Engineering an antibody Fv against an ASCH domain-containing protein

An arginine in the middle of a strongly basic loop was the most distinctive residue of the site on the target, an ASCH domain-containing protein. Each effect on binding described here was assessed by modelling and scoring the complex, so neither structures nor outcomes were measured.

Target sequence: MERPKLGLIVREPYASLIVDGRKVWEIRRRKTRHRGPLGIVSGGRLIGQADLVGVEGPFSVEELLAHQEKHLAEEAFLRAYAKDEPLYAWVLENAFRYEKPLHVPRRPGRVMFVDLSEVRW

Starting Fv: VH: EVQLVQSGAEVKKPGSSVKVSCKASGYISTRSYIHWVRQAPGQGLEWIGEILRVYAKTNYNQKFKDRATLTVDKSTSTAYMELSSLRSEDTAVYYCARENISRYKDYYMDIWGQGTLVTVSS VL: DIQMTQSPSSVSASVGDRVTITCKASQGVGYDLAWYQQKPGKSPKLLIYATSKRQSGVPSRFSDSGSGTDFTLTISSLQPEDFATYFCQQDGSDTYTFGGGTKVEIK

Predicted structure:
């Protein structure tokens, strides 16, 4: 399996839902051109990976409620997150959980992706 | 297939406003963005802002937030950029550009208008 | 905002030469970078998007590489029609920022 160079920070329980293959849409405020392997990072740990294969949308919260089986987010969470802005679904495939989580070193700045170059595999 | 056709060149006095139009010929998705980018003579490209056509939702470069207004008229497939309180440093070619999210999950600014020269001089 | 530092600002080269243009982002943008070509009096034309994806009709002599903060556009064998100014552009944030441009001139 190709090791990801970039990680996406996702809060629990959604990070686990992604790597277990239950959550196939990650809902974000921004679109991205990244495609391919993406590490799933939660609580400073790289717990697995998925392939980012596309971006759908943009959607209103009302439109996303018709796809709850894909993103697994509750309405109240979506409304608080969106703040009346449209949202994007990052489409994930081929997700799997690692046998052992890996430590992710802290990086400064506010960026969409975390650089995984210093992860000890 | 799709072209973005902009309104003609304008000469304006300092302190006035300009409104540039950008009309799509052919089909353009309502879920696409129209971006506005300017280029002063001999200079680089500067992003002004974007508008999401389906909701008329705007996002502006902070530099222009107080002076620029982006709108759309879906019935005519036309986007507009209005810039107020013009100064000589606003002299530039103004471009509109379409960003589409492909059904196959890619997006990019692939179609640009021909540009509109706005000259601000006393 | 994410600043894009593009270098060199200009380059003189001969037909057939390899030309390399760099862009450096002030913050990581992942793969959210595009390259544009602009000829005098014309609007910009998309060359490469999402890092490594060439727009339809763009010759294979145009390639790029990079991720995060450091990106490179390469023209492997410069042709007469490649005289233009080249811009990088990031959209890894809520705003869009272009590099300052690189003017490619024939020696």
């Amino acid at each position: 399996m190709e090791r990801p160079k970039l990680g996406l920070i996702v809060r629990e329980p959604y990070a686990s839902l992604i790597v277990d293959g239950r959550k196939v849409w990650e809902i974000r405020r921004r679109k991205t051109r990244h495609r391919g392997p993406l590490g799933i990072v939660s609580g400073g740990r790289l717990i697995g990976q998925a392939d980012l294969v596309g971006v759908e949308g943009p959607f209103s919260v009302e439109e996303l409620l018709a796809h709850q089986e894909k993103h697994l987010a509750e309405e109240a969470f979506l409304r608080a997150y969106a703040k009346d802005e449209p949202l994007y679904a990052w489409v994930l495939e081929n997700a799997f959980r690692y046998e052992k989580p890996l430590h992710v070193p802290r990086r400064p700045g506010r960026v969409m992706f975390v650089d995984l170059s210093e992860v000890r595999w | 297939e799709v072209q973005l056709v902009q309104s003609g060149a304008e000469v304006k006095k300092p302190g006035s406003s300009v409104k540039v139009s950008c009309k799509a010929s052919g089909y353009i998705s309502t879920r696409s963005y129209i971006h506005w980018v300017r280029q002063a003579p001999g200079q680089g490209l500067e992003w002004i802002g974007e508008i999401l056509r389906v909701y008329a939702k705007t996002n502006y470069n902070q530099k222009f937030k107080d002076r620029a207004t982006l709108t759309v008229d879906k019935s005519t497939s036309t986007a507009y950029m209005e810039l107020s309180s013009l100064r000589s440093e606003d002299t530039a070619v103004y471009y509109c550009a379409r960003e589409n999210i492909s059904r196959y999950k890619d997006y990019y600014m692939d179609i640009w208008g021909q540009g509109t020269l706005v000259t601000v001089s006393s | 905002d994410i600043q894009m530092t593009q270098s060199p600002s200009s380059v003189s080269a001969s037909v057939g030469d390899r030309v390399t243009i760099t862009c450096k982002a002030s913050q990581g943008v992942g793969y959210d970078l595009a390259w544009y070509q602009q000829k005098p009096g014309k609007s910009p034309k998309l060359l490469i998007y999402a890092t490594s994806k060439r727009q339809s009709g763009v010759p294979s002599r145009f390639s790029d590489s990079g991720s995060g903060t450091d990106f490179t556009l390469t023209i492997s064998s410069l042709q007469p029609e490649d005289f233009a100014t080249y811009f990088c552009q990031q959209d890894g944030s809520d705003t869009y920022t272009f590099g300052g441009g690189t003017k490619v001139e024939i020696k």

Binder residues carry HC (heavy chain) or LC (light chain), and unprefixed residues, such as that arginine, Arg33, belong to the target. Numbering is sequential along each chain.

Variant 1. HC L52N + HC Y107P + LC D32E altered CDR-H2, CDR-H3 and CDR-L1 of the starting design, whose placement was too uncertain to assign contacts. Predicted affinity fell. The variant had no reliable pose either, leaving the decline unexplained.

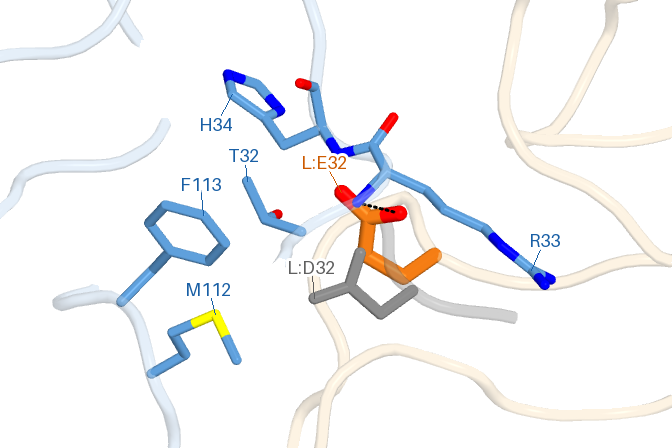
LC D32E is shown near Thr32, Arg33 and His34, with the old side chain gray, the new one orange and target residues blue. Throughout, dashed lines are the polar contacts of just the one model drawn; the text counts only contacts that most of the models share.

Variant 2. HC L52V + HC K57D + HC K105N shortened a leucine and removed positive charges from CDR-H2 and CDR-H3, all at positions without known partners. It scored below the starting design. The complex remained too poorly defined to suggest why.

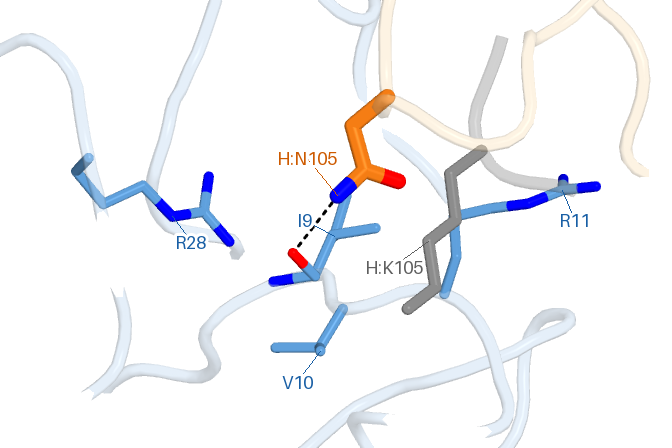
HC K105N is shown near Ile9, Arg11 and Arg28, with the old binder laid onto the new pose.

Variant 3. HC K57R + HC D106E + LC G30M combined two charge-preserving swaps with added bulk in CDR-L1, again where contacts were unknown. The variant ranked lower than the start, and no dependable interface emerged to account for this.

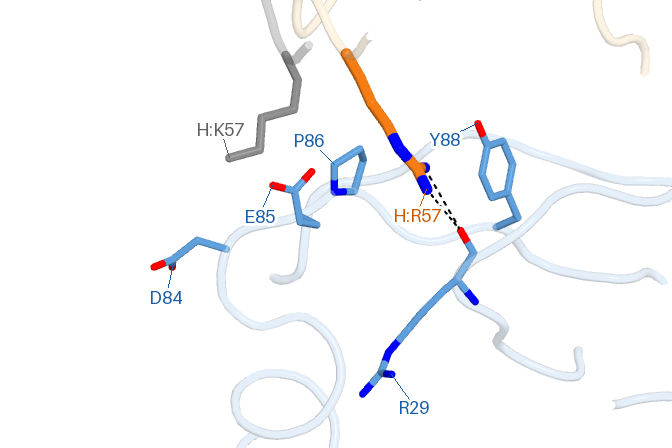
HC K57R is shown near Asp84, Glu85 and Pro86.

Variant 4. HC R31S replaced a CDR-H1 arginine, which had no assignable partner, with a small polar residue. The modelled interaction got weaker. Length or positive charge may have been useful here, although the pose was still uncertain.

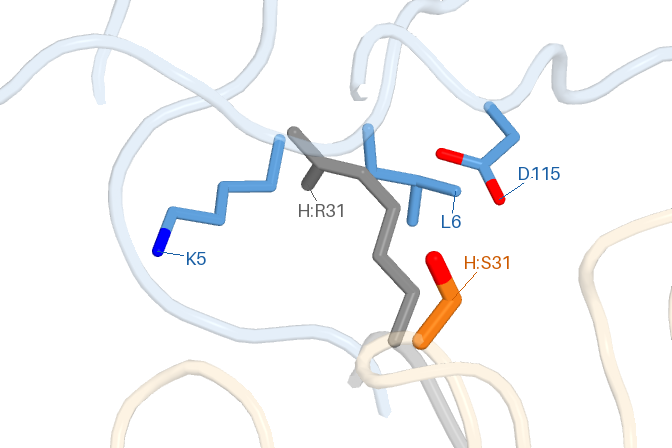
HC R31S is shown near Lys5, Leu6 and Asp115, with the old binder laid onto the new pose.

Variant 5. HC L52V + HC Y107E + LC D94N changed CDR-H2, CDR-H3 and CDR-L3 residues whose contacts were likewise undefined. Predicted affinity rose sharply, and this became the current lead, with all three mutations carried forward. In the credible pose that now appeared, HC Val52 packed against Pro58, while HC Glu107 only grazed Arg33 and LC Asn94 brushed Arg30. An acidic CDR-H3 plausibly suited the basic loop, but such light contacts hardly explained the gain. No mutation could take sole credit, and HC L52V had also been part of variant 2.

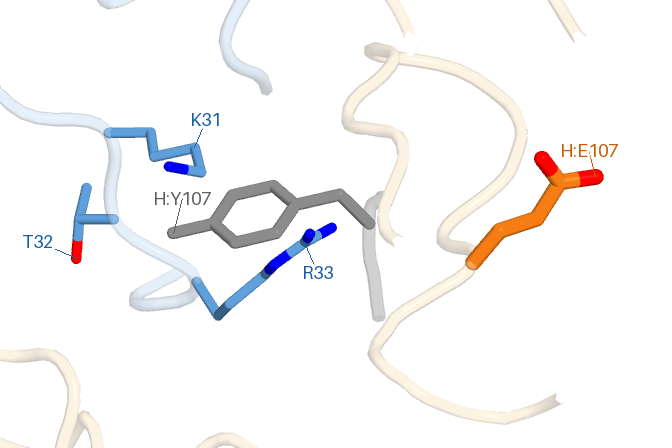
HC Y107E is shown near Lys31, Thr32 and Arg33.

Variant 6. In LC G28S + LC D32L + LC K53E, the replaced glycine had no steady partner. LC Asp32 had hydrogen-bonded to Thr32, and both it and LC Lys53, which lay near Arg35, had bonded to the Arg33 backbone. The variant scored far below the current lead and lost its defined pose. Leucine's side chain cannot form hydrogen bonds and glutamate's cannot replace lysine as a donor, so polar anchoring to the loop probably suffered.

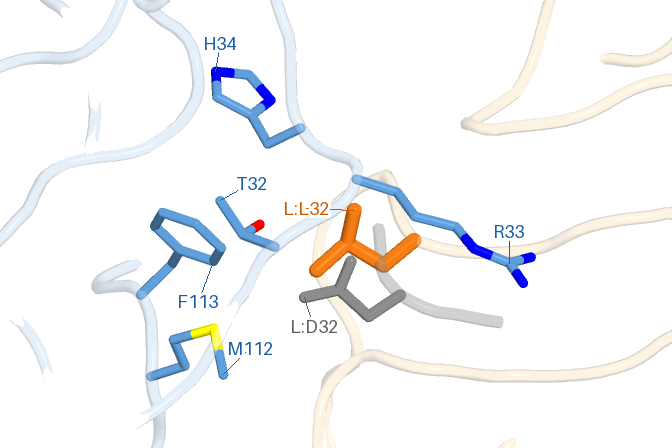
LC D32L is shown near Thr32, Arg33 and His34.

Variant 7. HC K57Y + HC I101T + HC Y108D altered CDR-H2 and CDR-H3. HC Lys57 had formed a salt bridge with Glu85 and touched Pro86, HC Ile101 had nestled among Lys31, Arg33, Val55 and Tyr88, and HC Tyr108 had rested against Arg33. Predicted affinity fell steeply. HC Tyr57 touched Glu85 and Pro86 without the salt bridge, and HC Thr101 retained only Lys31. HC Asp108 and LC Asp91 gained salt bridges to Arg33, while HC Arg103 switched from Glu93 to Glu56. The new ion pairs apparently could not repay the lost packing and polar contacts.

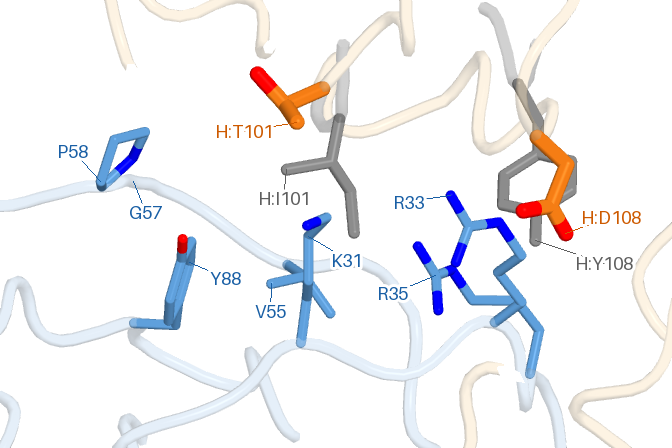
HC I101T + HC Y108D is shown near Lys31, Arg33, Val55 and Tyr88.

Variant 8. HC E99D shortened a CDR-H3 acid that had packed against Lys31 and formed salt bridges with Lys31 and Arg33. The variant ranked about level with the current lead, which was retained. HC Asp99 kept the salt bridges, although its packing on Lys31 disappeared, as did the hydrogen bond from LC Tyr96 to that lysine. Charge therefore seemed to matter more here than length.

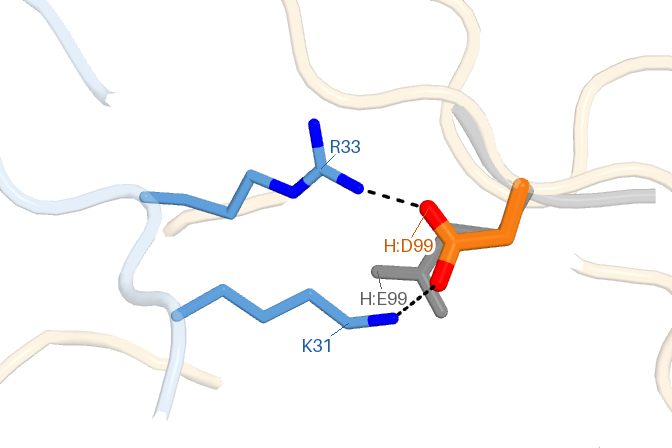
HC E99D is shown with Lys31 and Arg33.

Variant 9. HC I101Q + HC S102L + LC N94K replaced the well-packed isoleucine, a serine that skimmed Val55 and an asparagine in slight contact with Arg30. The modelled interaction got much weaker, and the Fv could no longer be placed reliably. A polar amide may have suited the isoleucine's niche poorly, and Arg30 may have repelled the new lysine.

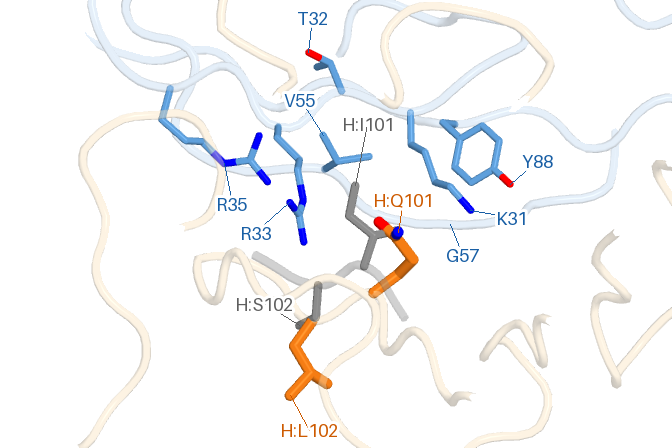
HC I101Q + HC S102L is shown near Lys31, Arg33, Val55 and Tyr88.

Variant 10. HC I101V + HC Y108S + LC N94D trimmed two side chains that had packed against Arg33 and restored the starting aspartate near Arg30. It ranked far lower than the current lead. No trustworthy contacts remained to inspect, but reduced nonpolar surface around Arg33 was a plausible cause.

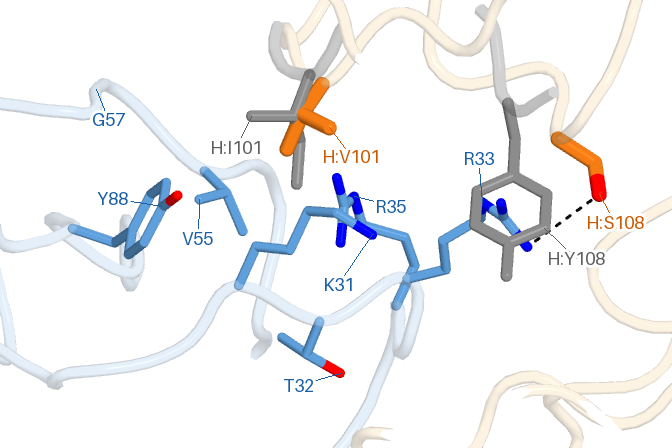
HC I101V + HC Y108S is shown near Lys31, Arg33, Arg35 and Val55.

Variant 11. LC K53N removed a CDR-L2 lysine that had hydrogen-bonded to the Arg33 backbone while lying close to the like charge of Arg35. Predicted affinity fell. The shorter asparagine made no lasting target contact. LC Tyr49 also left Arg33, although HC Glu99 gained packing there and LC Asp32 bonded to the His34 backbone. The lysine's reach to the backbone was apparently worth more than relief from charge repulsion.

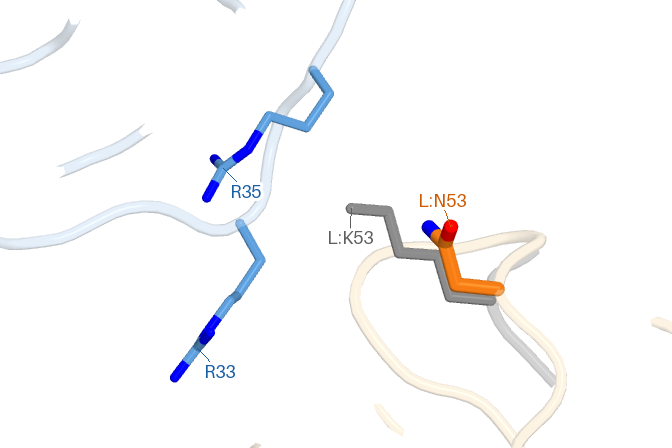
LC K53N is shown with Arg33 and Arg35.

Variant 12. HC T30S + HC R53Y + LC G92F changed CDR-H1, CDR-H2 and CDR-L3 positions that had no consistent target partners. The variant scored below the current lead. Of the new residues, only LC Phe92 engaged the target, at Phe113. Elsewhere, new packing reached Lys5, Arg33 and Pro58, but HC Tyr33 left Pro58, and HC Tyr55 lost its packing and hydrogen bond at Ser60. The added bulk may have shifted the Fv, trading established contacts for less useful ones.

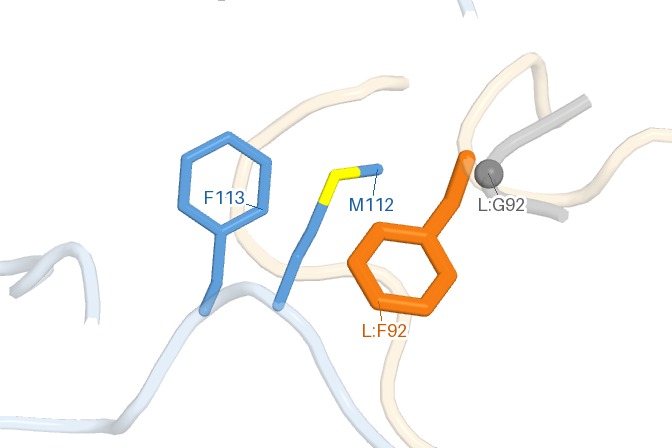
LC G92F is shown with Met112 and Phe113.

Variant 13. HC I101V + HC R103Y + LC D32G shortened the isoleucine, replaced an arginine that had touched Gly54 and paired with Glu93, and removed the acid bonded to Thr32 and Arg33. A large fall in predicted affinity followed. With the pose unresolved, the cost could not be divided among lost packing, charge pairing and hydrogen bonding.

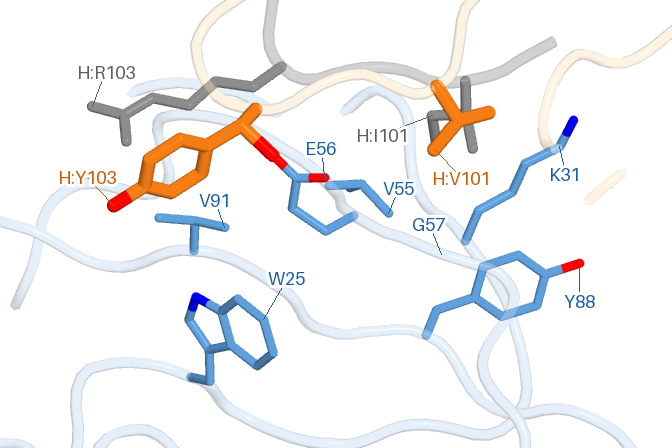
HC I101V + HC R103Y is shown near Lys31, Val55, Glu56 and Tyr88.

Variant 14. HC R31F + HC I101L + LC Y31F exchanged the isoleucine for its isomer and introduced two phenylalanines. HC Arg31 had touched Gly57, bonded to the Pro58 backbone and paired with Glu63, while LC Tyr31 had leaned on Leu6 and His34. The variant ranked far lower and had no convincing pose. Phenylalanine could not reproduce the arginine's polar contacts, and leucine's different branching may have added to the cost.

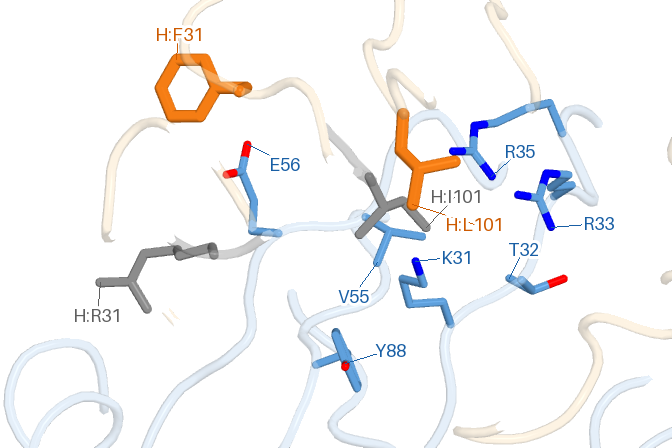
HC I101L + HC R31F is shown with Lys31, Arg33, Val55 and Glu56.

Variant 15. HC I101K changed only the residue lodged among Lys31, Arg33, Val55 and Tyr88. The modelled interaction became far weaker, and the binding orientation was no longer clear. Lysine probably both spoiled the branched hydrophobic fit and brought positive charge against an already basic loop.

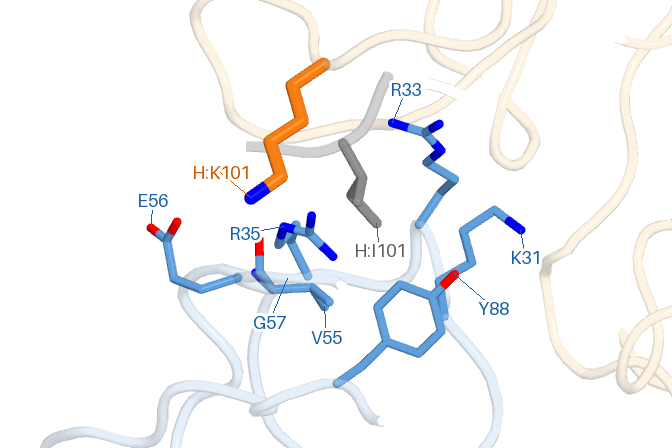
HC I101K is shown near Lys31, Arg33, Val55 and Tyr88, with the variant laid onto the earlier design's pose.

Variant 16. HC N100Y + HC I101S + HC Y108D altered CDR-H3 residues that had all met Arg33, the asparagine through a backbone hydrogen bond and the others through packing. It scored far below the current lead. The model offered no firm contacts, but as in variants 7 and 10, smaller residues at HC positions 101 and 108 may have left the loop poorly supported.

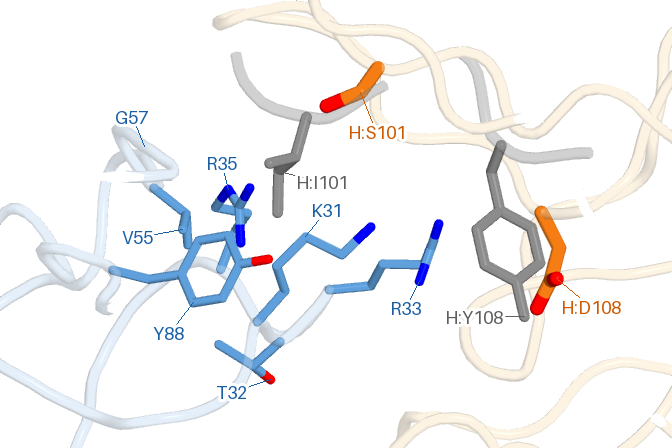
HC I101S + HC Y108D is shown near Lys31, Arg33, Arg35 and Tyr88.

Variant 17. LC D32E added a methylene group to the acid that had hydrogen-bonded to Thr32 and the Arg33 backbone. Predicted affinity rose, making this the current lead. LC Glu32 preserved those bonds and also packed against Thr32, while HC Glu99 gained packing on Arg33 and LC Tyr49 lost it. The extra reach probably improved the fit without sacrificing polar contacts. The same mutation had appeared in variant 1, where its companions or the different background may have masked any benefit.

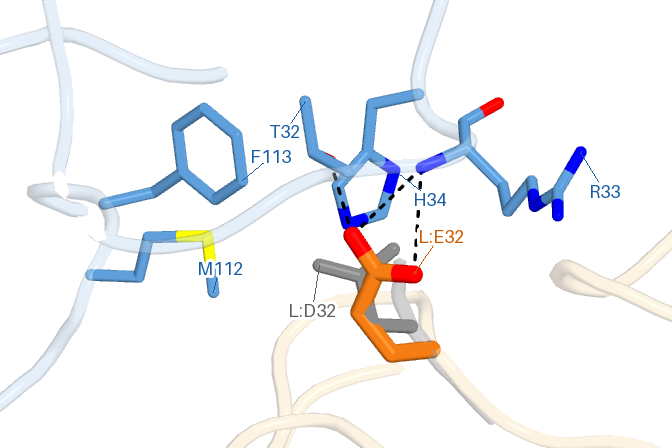
LC D32E is shown near Thr32, Arg33 and His34.

The best design overall was variant 17, carrying HC L52V + HC Y107E + LC D32E + LC D94N. It ranked far higher than the start, and its interface was predicted with moderate confidence.

Final Fv: VH: EVQLVQSGAEVKKPGSSVKVSCKASGYISTRSYIHWVRQAPGQGLEWIGEIVRVYAKTNYNQKFKDRATLTVDKSTSTAYMELSSLRSEDTAVYYCARENISRYKDEYMDIWGQGTLVTVSS VL: DIQMTQSPSSVSASVGDRVTITCKASQGVGYELAWYQQKPGKSPKLLIYATSKRQSGVPSRFSDSGSGTDFTLTISSLQPEDFATYFCQQDGSNTYTFGGGTKVEIK

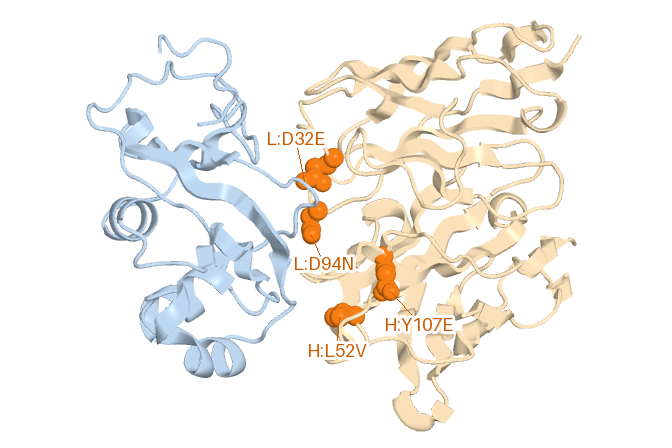
The final complex is shown with the target pale blue, the binder pale orange and side chains that differ from the start as orange spheres.

The predictions favored a binder that surrounded Arg33 and its loop with acids and close packing. HC position 99 accepted either acid opposite Lys31 and Arg33, HC Asp106 paired with Arg33 and Arg35, and glutamate was preferred at LC position 32. HC Ile101 and HC Tyr108 supplied branched and aromatic packing, and LC Lys53 supplied a long hydrogen-bond donor. Beyond the loop, the favored design placed HC Val52 and HC Tyr55 against Pro58, and set the basic HC Arg31, HC Lys57 and HC Arg103 opposite Glu63, Glu85 and Glu93, respectively.

The models argued most consistently against replacing HC Ile101: every variant that did so ranked far lower, although only lysine was tested alone. They also disfavored removing the light chain's hydrogen bonds to the loop, and giving up established contacts in exchange for new salt bridges or peripheral aromatic bulk.